Student: The target is the NinB protein, or possibly one domain of it, with this sequence: MKRWRITQDNLPNLIEKLSQLNFSKKWEVTITESKDKRSVDQNDRLWALYKSIGDHVGYTPDQVHDIMGYKFLRKQKVINNKTVEVVRSTTNLSIKEMTEYQENIELWAGQLGWSWNYDER

The starting binder is a nanobody: QVQLVETGGGLVQAGGSLRLSCAASGNIFGIYLMGWFRQAPGKQRELVAAIKRNGRTNYADSVKGRFTISRDNTKGSVYLQMNSLKPEDTAVYYCAAGSLLNDPGIFNYWGRGTQVTVSS

This is the structural model for those sequences.
Amino acid sequence: MKRWRITQDNLPNLIEKLSQLNFSKKWEVTITESKDKRSVDQNDRLWALYKSIGDHVGYTPDQVHDIMGYKFLRKQKVINNKTVEVVRSTTNLSIKEMTEYQENIELWAGQLGWSWNYDER
Amino acid sequence: QVQLVETGGGLVQAGGSLRLSCAASGNIFGIYLMGWFRQAPGKQRELVAAIKRNGRTNYADSVKGRFTISRDNTKGSVYLQMNSLKPEDTAVYYCAAGSLLNDPGIFNYWGRGTQVTVSS
């Protein structure tokens, strides 16, 4: 599978390459919005952290995600003149906020005997 | 808000068996630690058995080999199988639970208790 990062500057070259395909064959093209690589790397680390903690405490990564968000990503918001509590989406965290979130999770998990080097001996 | 309801208590002859059940209801999200405590008249409440969501167990020395704690994470239930019961096991038995949403390693929620009476 070939991947192209499409830009305004390279679009004419991509069009020319596509025009040169052998159309006696059937082709498929998938176009998706590109994401920031650093955000992807932090997100991958976060889900590895969730899985590692989940194995330790007996929850799935998705369940750990919900627990950690409730513990560390709650904020108060005023809606219709009432203060309500909402949980921030991890997709809306800055790079710095994501770093702090993961560090808070690791510190808390250590209180349960968790570490990255946890093993079941 | 978590509510714990114990069932299965009652009167039993020494040497007999009982099975206690505890159902958790309400927002059970994050419950990690569940267990059983007991309190005999004039005595302090003591831990009988505890079980973590990953299945690890801990027992009081006085009940090892006779009592077995288990849990059903899908139902949010915890059970205590009590075999070879002795008159000194007579007590009110309390279900307790701790949540990852609170301080780690402590029991935050308590049931009302169920009476277990072991006659000689």
């Amino acid at each position: 599978m070939k991947r192209w990062r499409i830009t305004q500057d390279n679009l004419p070259n991509l069009i020319e390459k596509l025009s040169q395909l052998n159309f006696s064959k059937k082709w498929e093209v998938t176009i998706t919005e590109s994401k920031d690589k650093r955000s992807v790397d932090q997100n991958d680390r976060l889900w590895a952290l969730y899985k590692s903690i989940g194995d330790h405490v007996g929850y799935t990564p998705d369940q750990v995600h919900d627990i950690m968000g409730y513990k560390f990503l709650r904020k108060q918001k005023v809606i219709n003149n009432k203060t309500v509590e909402v949980v921030r989406s991890t997709t809306n965290l800055s790079i710095k906020e994501m770093t702090e979130y993961q560090e808070n999770i690791e510190l808390w998990a250590g209180q349960l005997g968790w570490s990255w080097n946890y093993d079941e001996r | 808000q978590v509510q714990l309801v114990e069932t299965g208590g009652g009167l039993v002859q020494a040497g007999g068996s009982l099975r206690l059940s505890c159902a958790a209801s309400g927002n059970i999200f994050g419950i990690y630690l569940m267990g059983w405590f007991r309190q005999a008249p004039g005595k302090q409440r003591e831990l009988v058995a505890a079980i973590k969501r990953n299945g690890r167990t801990n027992y009081a020395d006085s009940v090892k080999g006779r009592f077995t704690i288990s849990r059903d994470n899908t139902k949010g239930s915890v059970y205590l199988q009590m075999n070879s019961l002795k008159p000194e096991d007579t007590a009110v038995y309390y279900c307790a639970a701790g949540s990852l949403l609170n301080d780690p390693g402590i029991f935050n929620y308590w049931g009302r208790g169920t009476q277990v009476t072991v006659s000689s």

Where does it sit, numbering each chain sequentially rather than by an antibody scheme?

Tutor: All structures and outcomes here are computed predictions, not measurements. The site is mostly helical and includes the target's Val57, Ile67, Tyr70, Lys71, Trp108 and Leu112, plus a loop carrying Gly58 and Tyr59. All three of the nanobody's binding loops, CDR1 to CDR3, reach it. Each variant is made from and compared with the best design so far, called the template.

Student: What does Leu100→Trp do in CDR3?

Tutor: Predicted affinity falls sharply. Leucine nestles among the target's Val57, Tyr59, Ile67 and Trp108, while its backbone hydrogen-bonds to target Lys71. With tryptophan, the nanobody has no reliable placement, perhaps because the double ring is too bulky for this hydrophobic pocket.

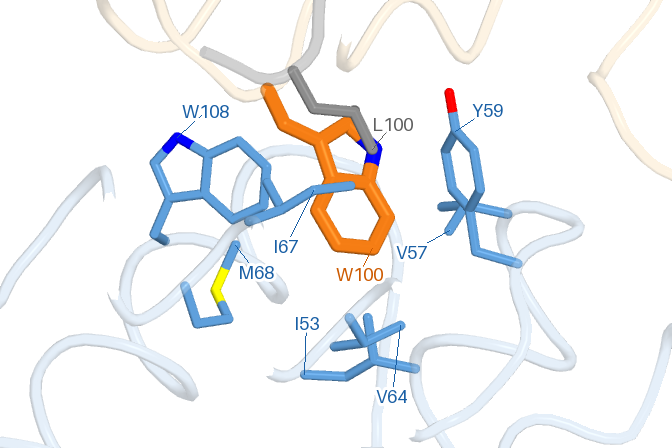
Leu100→Trp is shown with the old side chain gray, the new one orange and target residues blue, including Val57, Tyr59, Ile67 and Trp108. The close-ups each come from a single predicted structure, whose polar contacts are dashed; the description keeps to bonds found in a majority of the models.

Student: And Arg53→Asn in CDR2?

Tutor: That variant ranks lower. Arginine lies against the target's Gly58 and Tyr59, hydrogen-bonding to both. Asparagine may be too short to do the same, though the variant's position is uncertain.

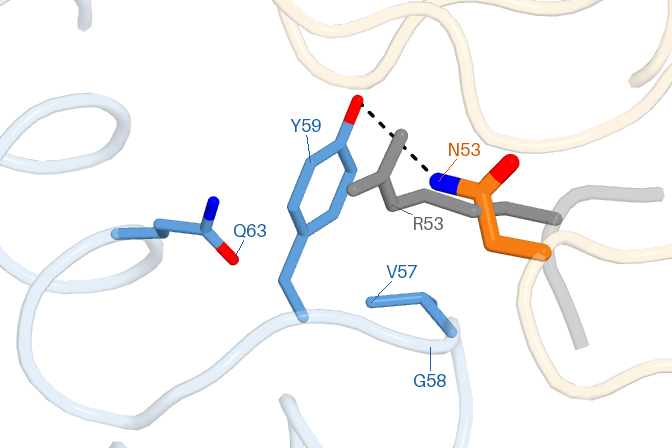
Arg53→Asn appears beside target Val57, Gly58, Tyr59 and Gln63.

Student: What about Phe29→Val in CDR1?

Tutor: Predicted affinity decreases. The phenylalanine ring rests on the target's Asp66 and Ile67. No dependable structure emerges with valine, which is also hydrophobic but probably covers less of that helix.

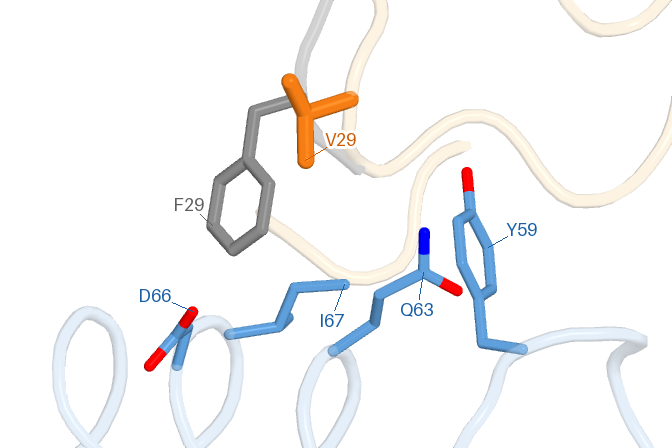
Phe29→Val is drawn with target Tyr59, Gln63, Asp66 and Ile67.

Student: How does Tyr32→Arg fare?

Tutor: It ranks far lower. This CDR1 tyrosine leans on target Val57, and with arginine the arrangement becomes unclear. A long, positively charged side chain may be unwelcome here.

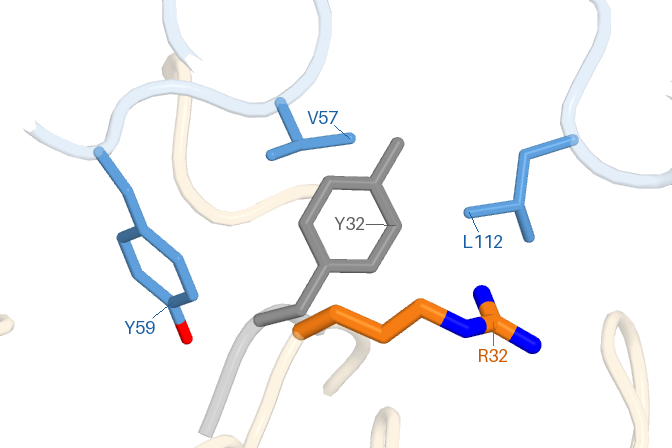
Tyr32→Arg is shown near target Val57, Tyr59 and Leu112.

Student: Suppose Gly30→Asn, Ile31→Leu and Asn54→Arg come together?

Tutor: Predicted affinity falls. In the template, Gly30 grazes target Tyr59 and Ile67, the Ile31 backbone hydrogen-bonds to that tyrosine, and Asn54 bonds to the backbone of target His56. The variant cannot be placed with confidence, and no single edit can be blamed.

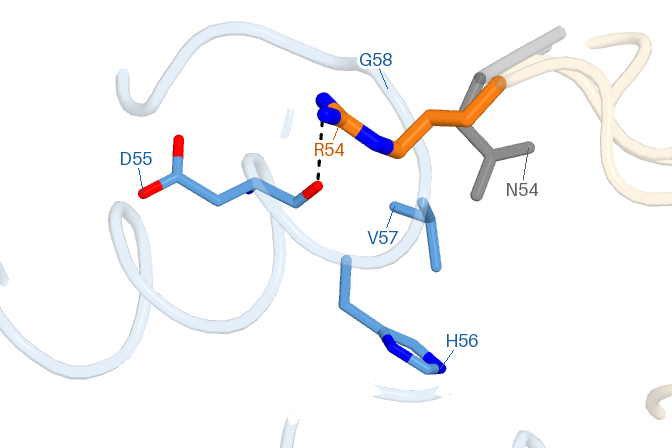
Asn54→Arg appears with target Asp55, His56, Val57 and Gly58.

Student: What happens with Leu100→Val?

Tutor: There is a large decrease in predicted affinity, and no trustworthy pose. Valine is shorter and branches next to the backbone, so it likely cannot reach as leucine does between target Val57, Tyr59, Ile67 and Trp108.

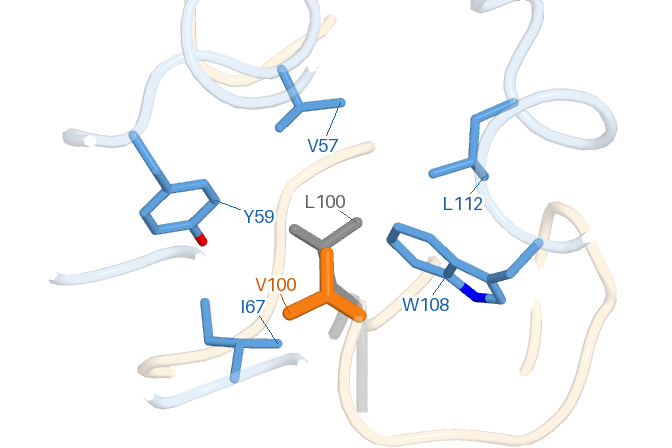
Leu100→Val is drawn among target Val57, Tyr59, Ile67, Trp108 and Leu112.

Student: And Tyr32→Glu?

Tutor: Predicted affinity rises, and this variant becomes the template. Glutamate rests against target Val57 just as tyrosine does, so the contacts don't explain the gain. The contrast with arginine suggests that charge may matter, although no salt bridge appears.

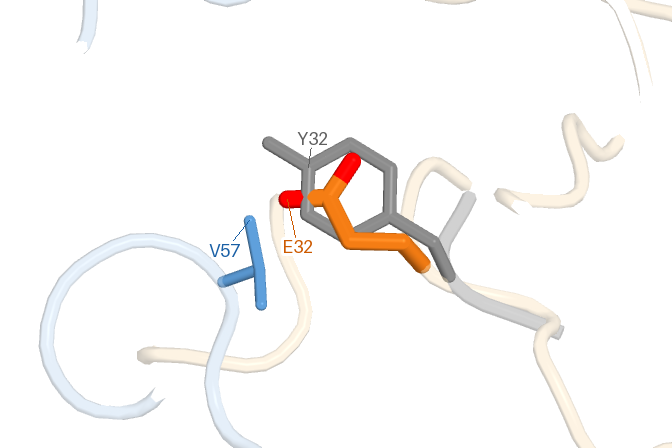
Tyr32→Glu is shown next to target Val57.

Student: What does Arg53→Gly do?

Tutor: The variant ranks far lower, with its placement unresolved. Glycine has no side chain to cover target Gly58 and Tyr59 or to hydrogen-bond to the Gly58 backbone. Together with the asparagine result, this suggests that arginine's reach matters.

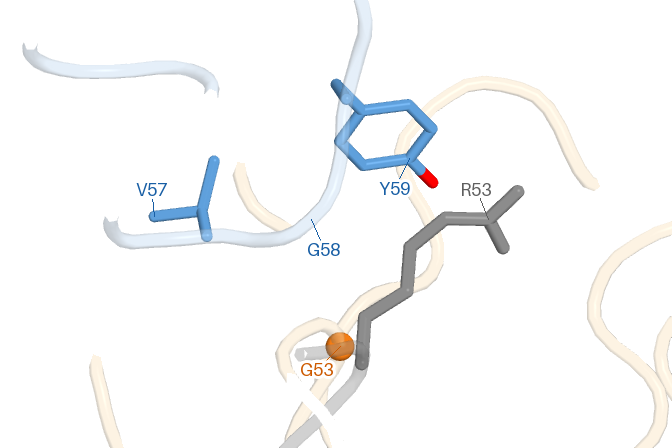
Arg53→Gly appears beside target Val57, Gly58 and Tyr59.

Student: How about Phe29→Tyr?

Tutor: It ranks lower. In this template, phenylalanine touches target Gln63, Asp66 and Ile67. Tyrosine adds a hydrogen bond to the Gln63 backbone but loses the contact with Asp66. Accommodating the hydroxyl, and stripping water from it, may cost more than the bond returns.

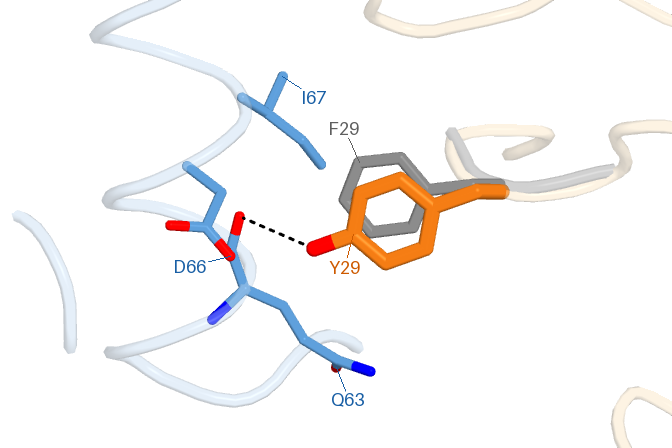
Phe29→Tyr is drawn with target Gln63, Asp66 and Ile67.

Student: What comes of Asn102→Leu in CDR3?

Tutor: Predicted affinity increases, so Leu102 joins Glu32 in the template. Asparagine only brushes target Lys71, whereas the leucine's backbone hydrogen-bonds to it. Since the side chain doesn't make that bond, it may help indirectly by changing how the loop sits.

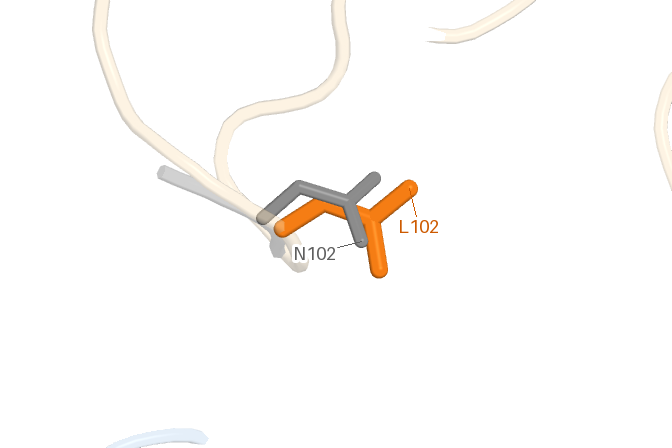
Asn102→Leu is shown with no target residue near enough to draw.

Student: And Phe29→Tyr combined with Ile31→Ala and Leu101→Ile?

Tutor: Predicted affinity falls steeply. In the template, Phe29 lies across target Tyr59, Gln63, Asp66 and Ile67, the Ile31 backbone bonds to target Tyr59, and Leu101 meets target Ile67 and Tyr70. The variant's contacts are uncertain. Tyr29 is unfavorable alone in the previous template, but each edit's share here is unknown.

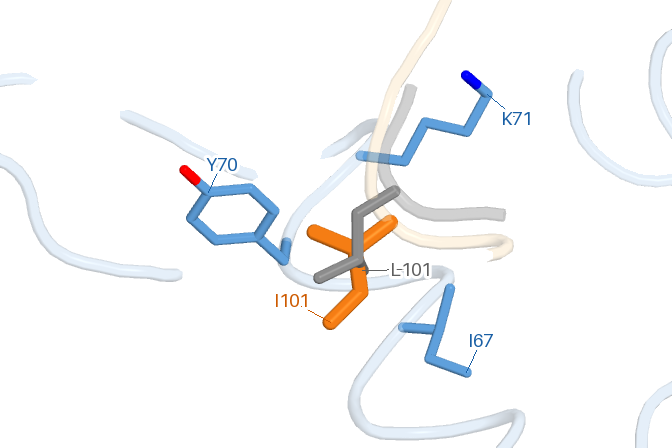
Leu101→Ile appears near target Ile67, Tyr70 and Lys71.

Student: What about Glu32→Trp, Leu101→Tyr and Phe107→Tyr?

Tutor: This variant ranks higher, and all three edits enter the template. Trp32 keeps the contact with target Val57 and extends to Leu112, plausibly because its broad ring can span both hydrophobic side chains. Tyr101 lies on target Ile67 and Tyr70 as leucine does, and position 107 makes no lasting contact either way.

Other contacts shift too. The binder's Asp103 gains a salt bridge to target Lys71 and a hydrogen bond to target Trp108, and its Asn54 gains a bond to the backbone of target Asp55. Meanwhile Phe29 leaves target Asp66, and Pro104 leaves target Trp108 and Leu112. The credit belongs to the combination.

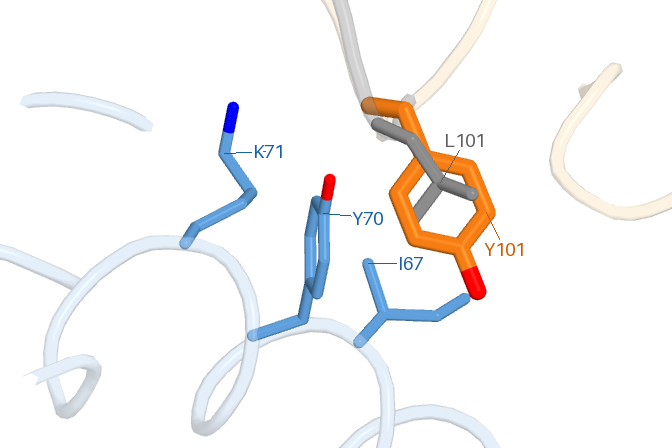
Leu101→Tyr is drawn with target Ile67, Tyr70 and Lys71.

Student: How does Gly30→Leu turn out?

Tutor: Predicted affinity decreases greatly. Position 30 keeps the backbone hydrogen bond it now has to target Tyr59, and leucine adds contact with target Ile67. However, the binder's Tyr101 loses its own contact with Ile67, and a backbone bond to Tyr59 moves from binder Ile31 to Phe29. A bulky side chain here seems to displace its neighbors.

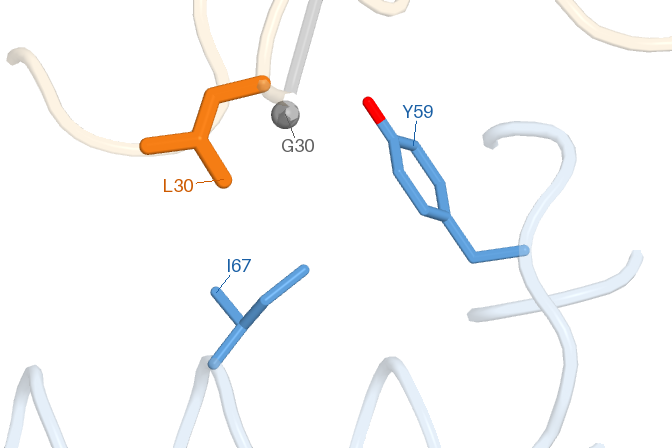
Gly30→Leu is shown beside target Tyr59 and Ile67.

Student: And Gly105→Asn in CDR3?

Tutor: That one ranks lower. Glycine skims target Leu112, and asparagine is just as marginal at target Gln111. The binder's Pro104 regains contact with Leu112, but its Asp103 loses both links to target Lys71 and Trp108. Glycine's flexibility may allow the loop shape that positions the aspartate.

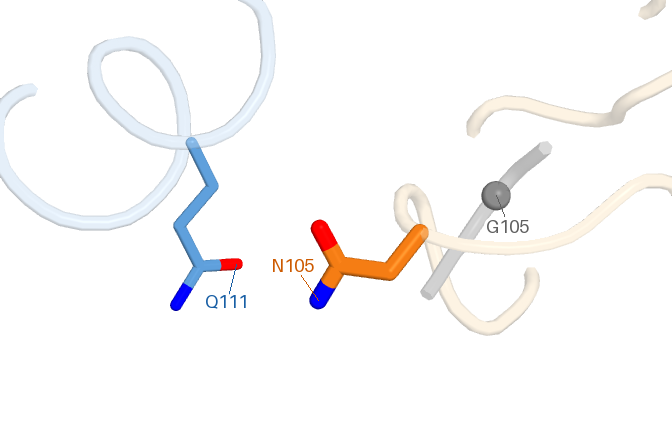
Gly105→Asn appears near target Gln111, with the old binder overlaid on the new pose.

Student: What does Leu100→Phe do?

Tutor: It ranks far lower and yields no convincing complex. Phenylalanine is hydrophobic too, but its flat, rigid ring probably fits poorly where leucine sits among target Val57, Tyr59, Ile67 and Trp108.

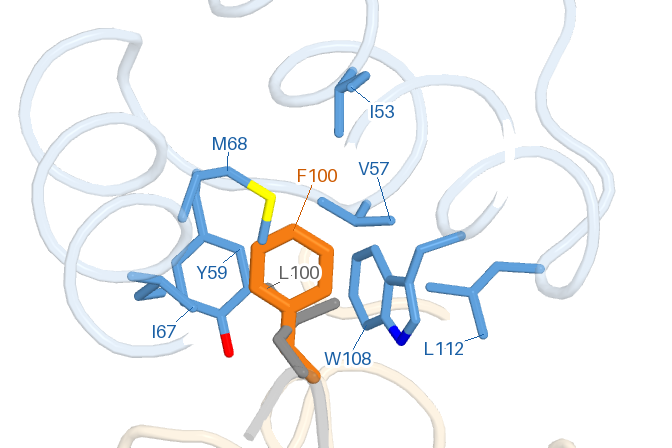
Leu100→Phe is drawn amid target residues including Val57, Tyr59, Ile67 and Trp108.

Student: How about Asp103→Glu?

Tutor: Predicted affinity falls. The salt bridge to target Lys71 survives, but the hydrogen bond to target Trp108 gives way to simple packing. The extra methylene presumably carries the carboxylate past the spot where it can serve both partners.

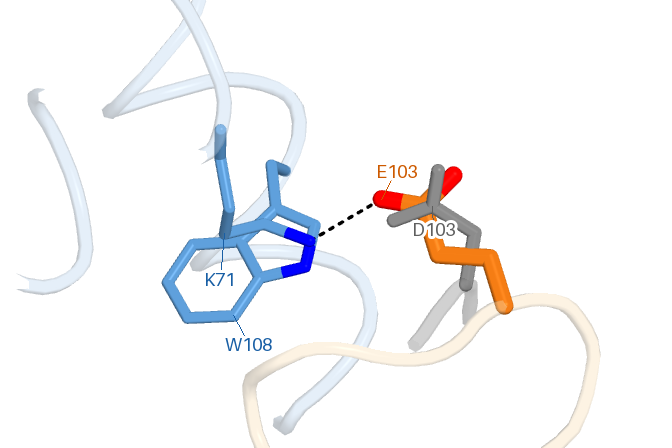
Asp103→Glu is shown with target Lys71 and Trp108.

Student: And Leu100→Ala?

Tutor: A large fall in predicted affinity follows. The pose is undetermined, but a lone methyl group would likely leave a gap where leucine meets target Val57, Tyr59, Ile67 and Trp108. Both smaller and larger replacements rank far lower, which points to a need for matching shape.

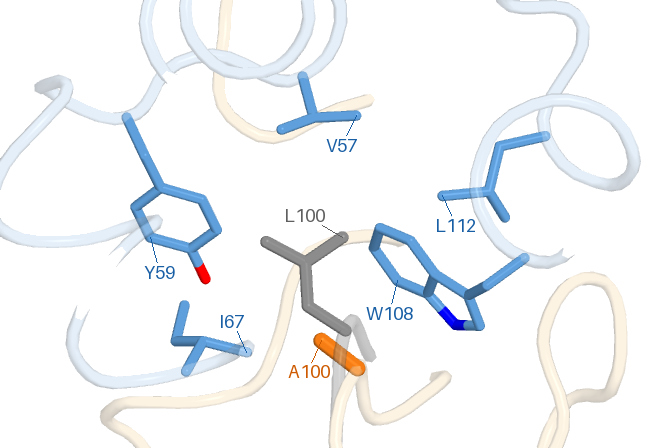
Leu100→Ala appears among target Val57, Tyr59, Ile67, Trp108 and Leu112.

Student: What happens with Trp32→Leu, Asn54→Ala and Asp103→Pro?

Tutor: The variant ranks far lower, with no settled position on the target. It gives up the ring spanning target Val57 and Leu112, the amide bonding to the target backbone at Asp55 and His56, and the carboxylate linking target Lys71 and Trp108. Proline also restricts the backbone. Any of these changes could contribute.

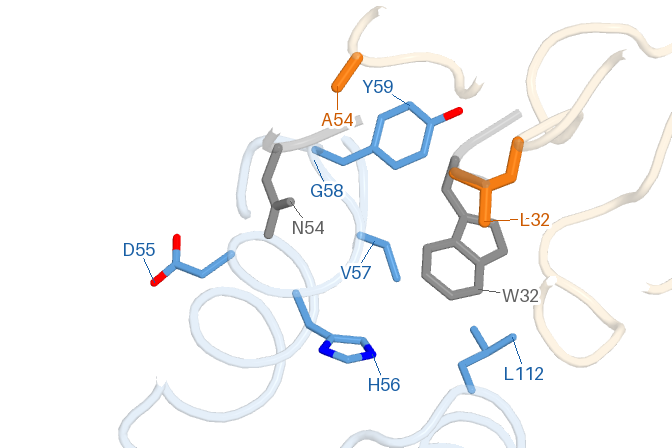
Trp32→Leu and Asn54→Ala are drawn with target Asp55, His56, Val57, Gly58, Tyr59 and Leu112.

Student: Which design ranks highest overall?

Tutor: The template carrying Tyr32→Trp, reached by way of glutamate, along with Leu101→Tyr, Asn102→Leu and Phe107→Tyr. It ranks far higher than the start, and its interface is confidently predicted. Its sequence is: QVQLVETGGGLVQAGGSLRLSCAASGNIFGIWLMGWFRQAPGKQRELVAAIKRNGRTNYADSVKGRFTISRDNTKGSVYLQMNSLKPEDTAVYYCAAGSLYLDPGIYNYWGRGTQVTVSS

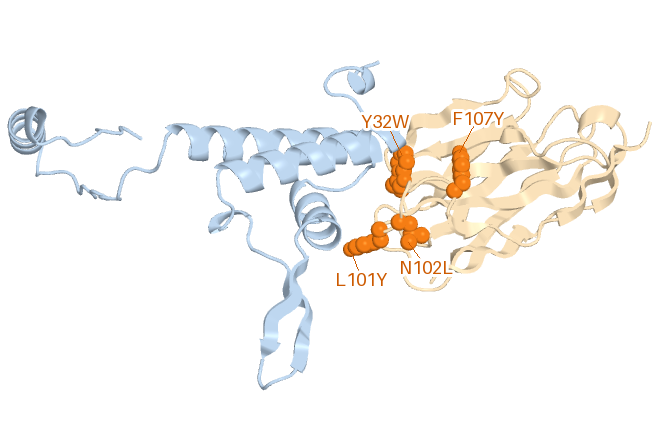
The whole final complex shows the target in pale blue and the binder in pale orange, with side chains that differ from the start as orange spheres.

Student: So what does this target want from a binder?

Tutor: The predictions favor a closely fitted hydrophobic center with well-placed polar contacts around it. In CDR3, that means leucine at 100 for the target's Val57, Tyr59, Ile67 and Trp108 pocket, and the short acid Asp103 between target Lys71 and Trp108. Leucine is preferred to asparagine at 102, perhaps indirectly. Trp32 over target Val57 and Leu112 and Tyr101 over target Ile67 and Tyr70 are favored as a set with Tyr107, though position 32 also accepts glutamate.

Elsewhere, they favor a plain phenyl ring at 29, backbone hydrogen bonds from 30 and 31 to target Tyr59, and the long Arg53 along the target's loop. Asn54 bonds to the target backbone, but its contribution is never isolated.

They disfavor resizing Leu100, shortening Arg53, lengthening Asp103, shrinking Phe29 or adding a hydroxyl to it, placing arginine at 32, and adding bulk at Gly30 or Gly105. Even an edit that adds a contact can lower predicted affinity when neighboring contacts are lost.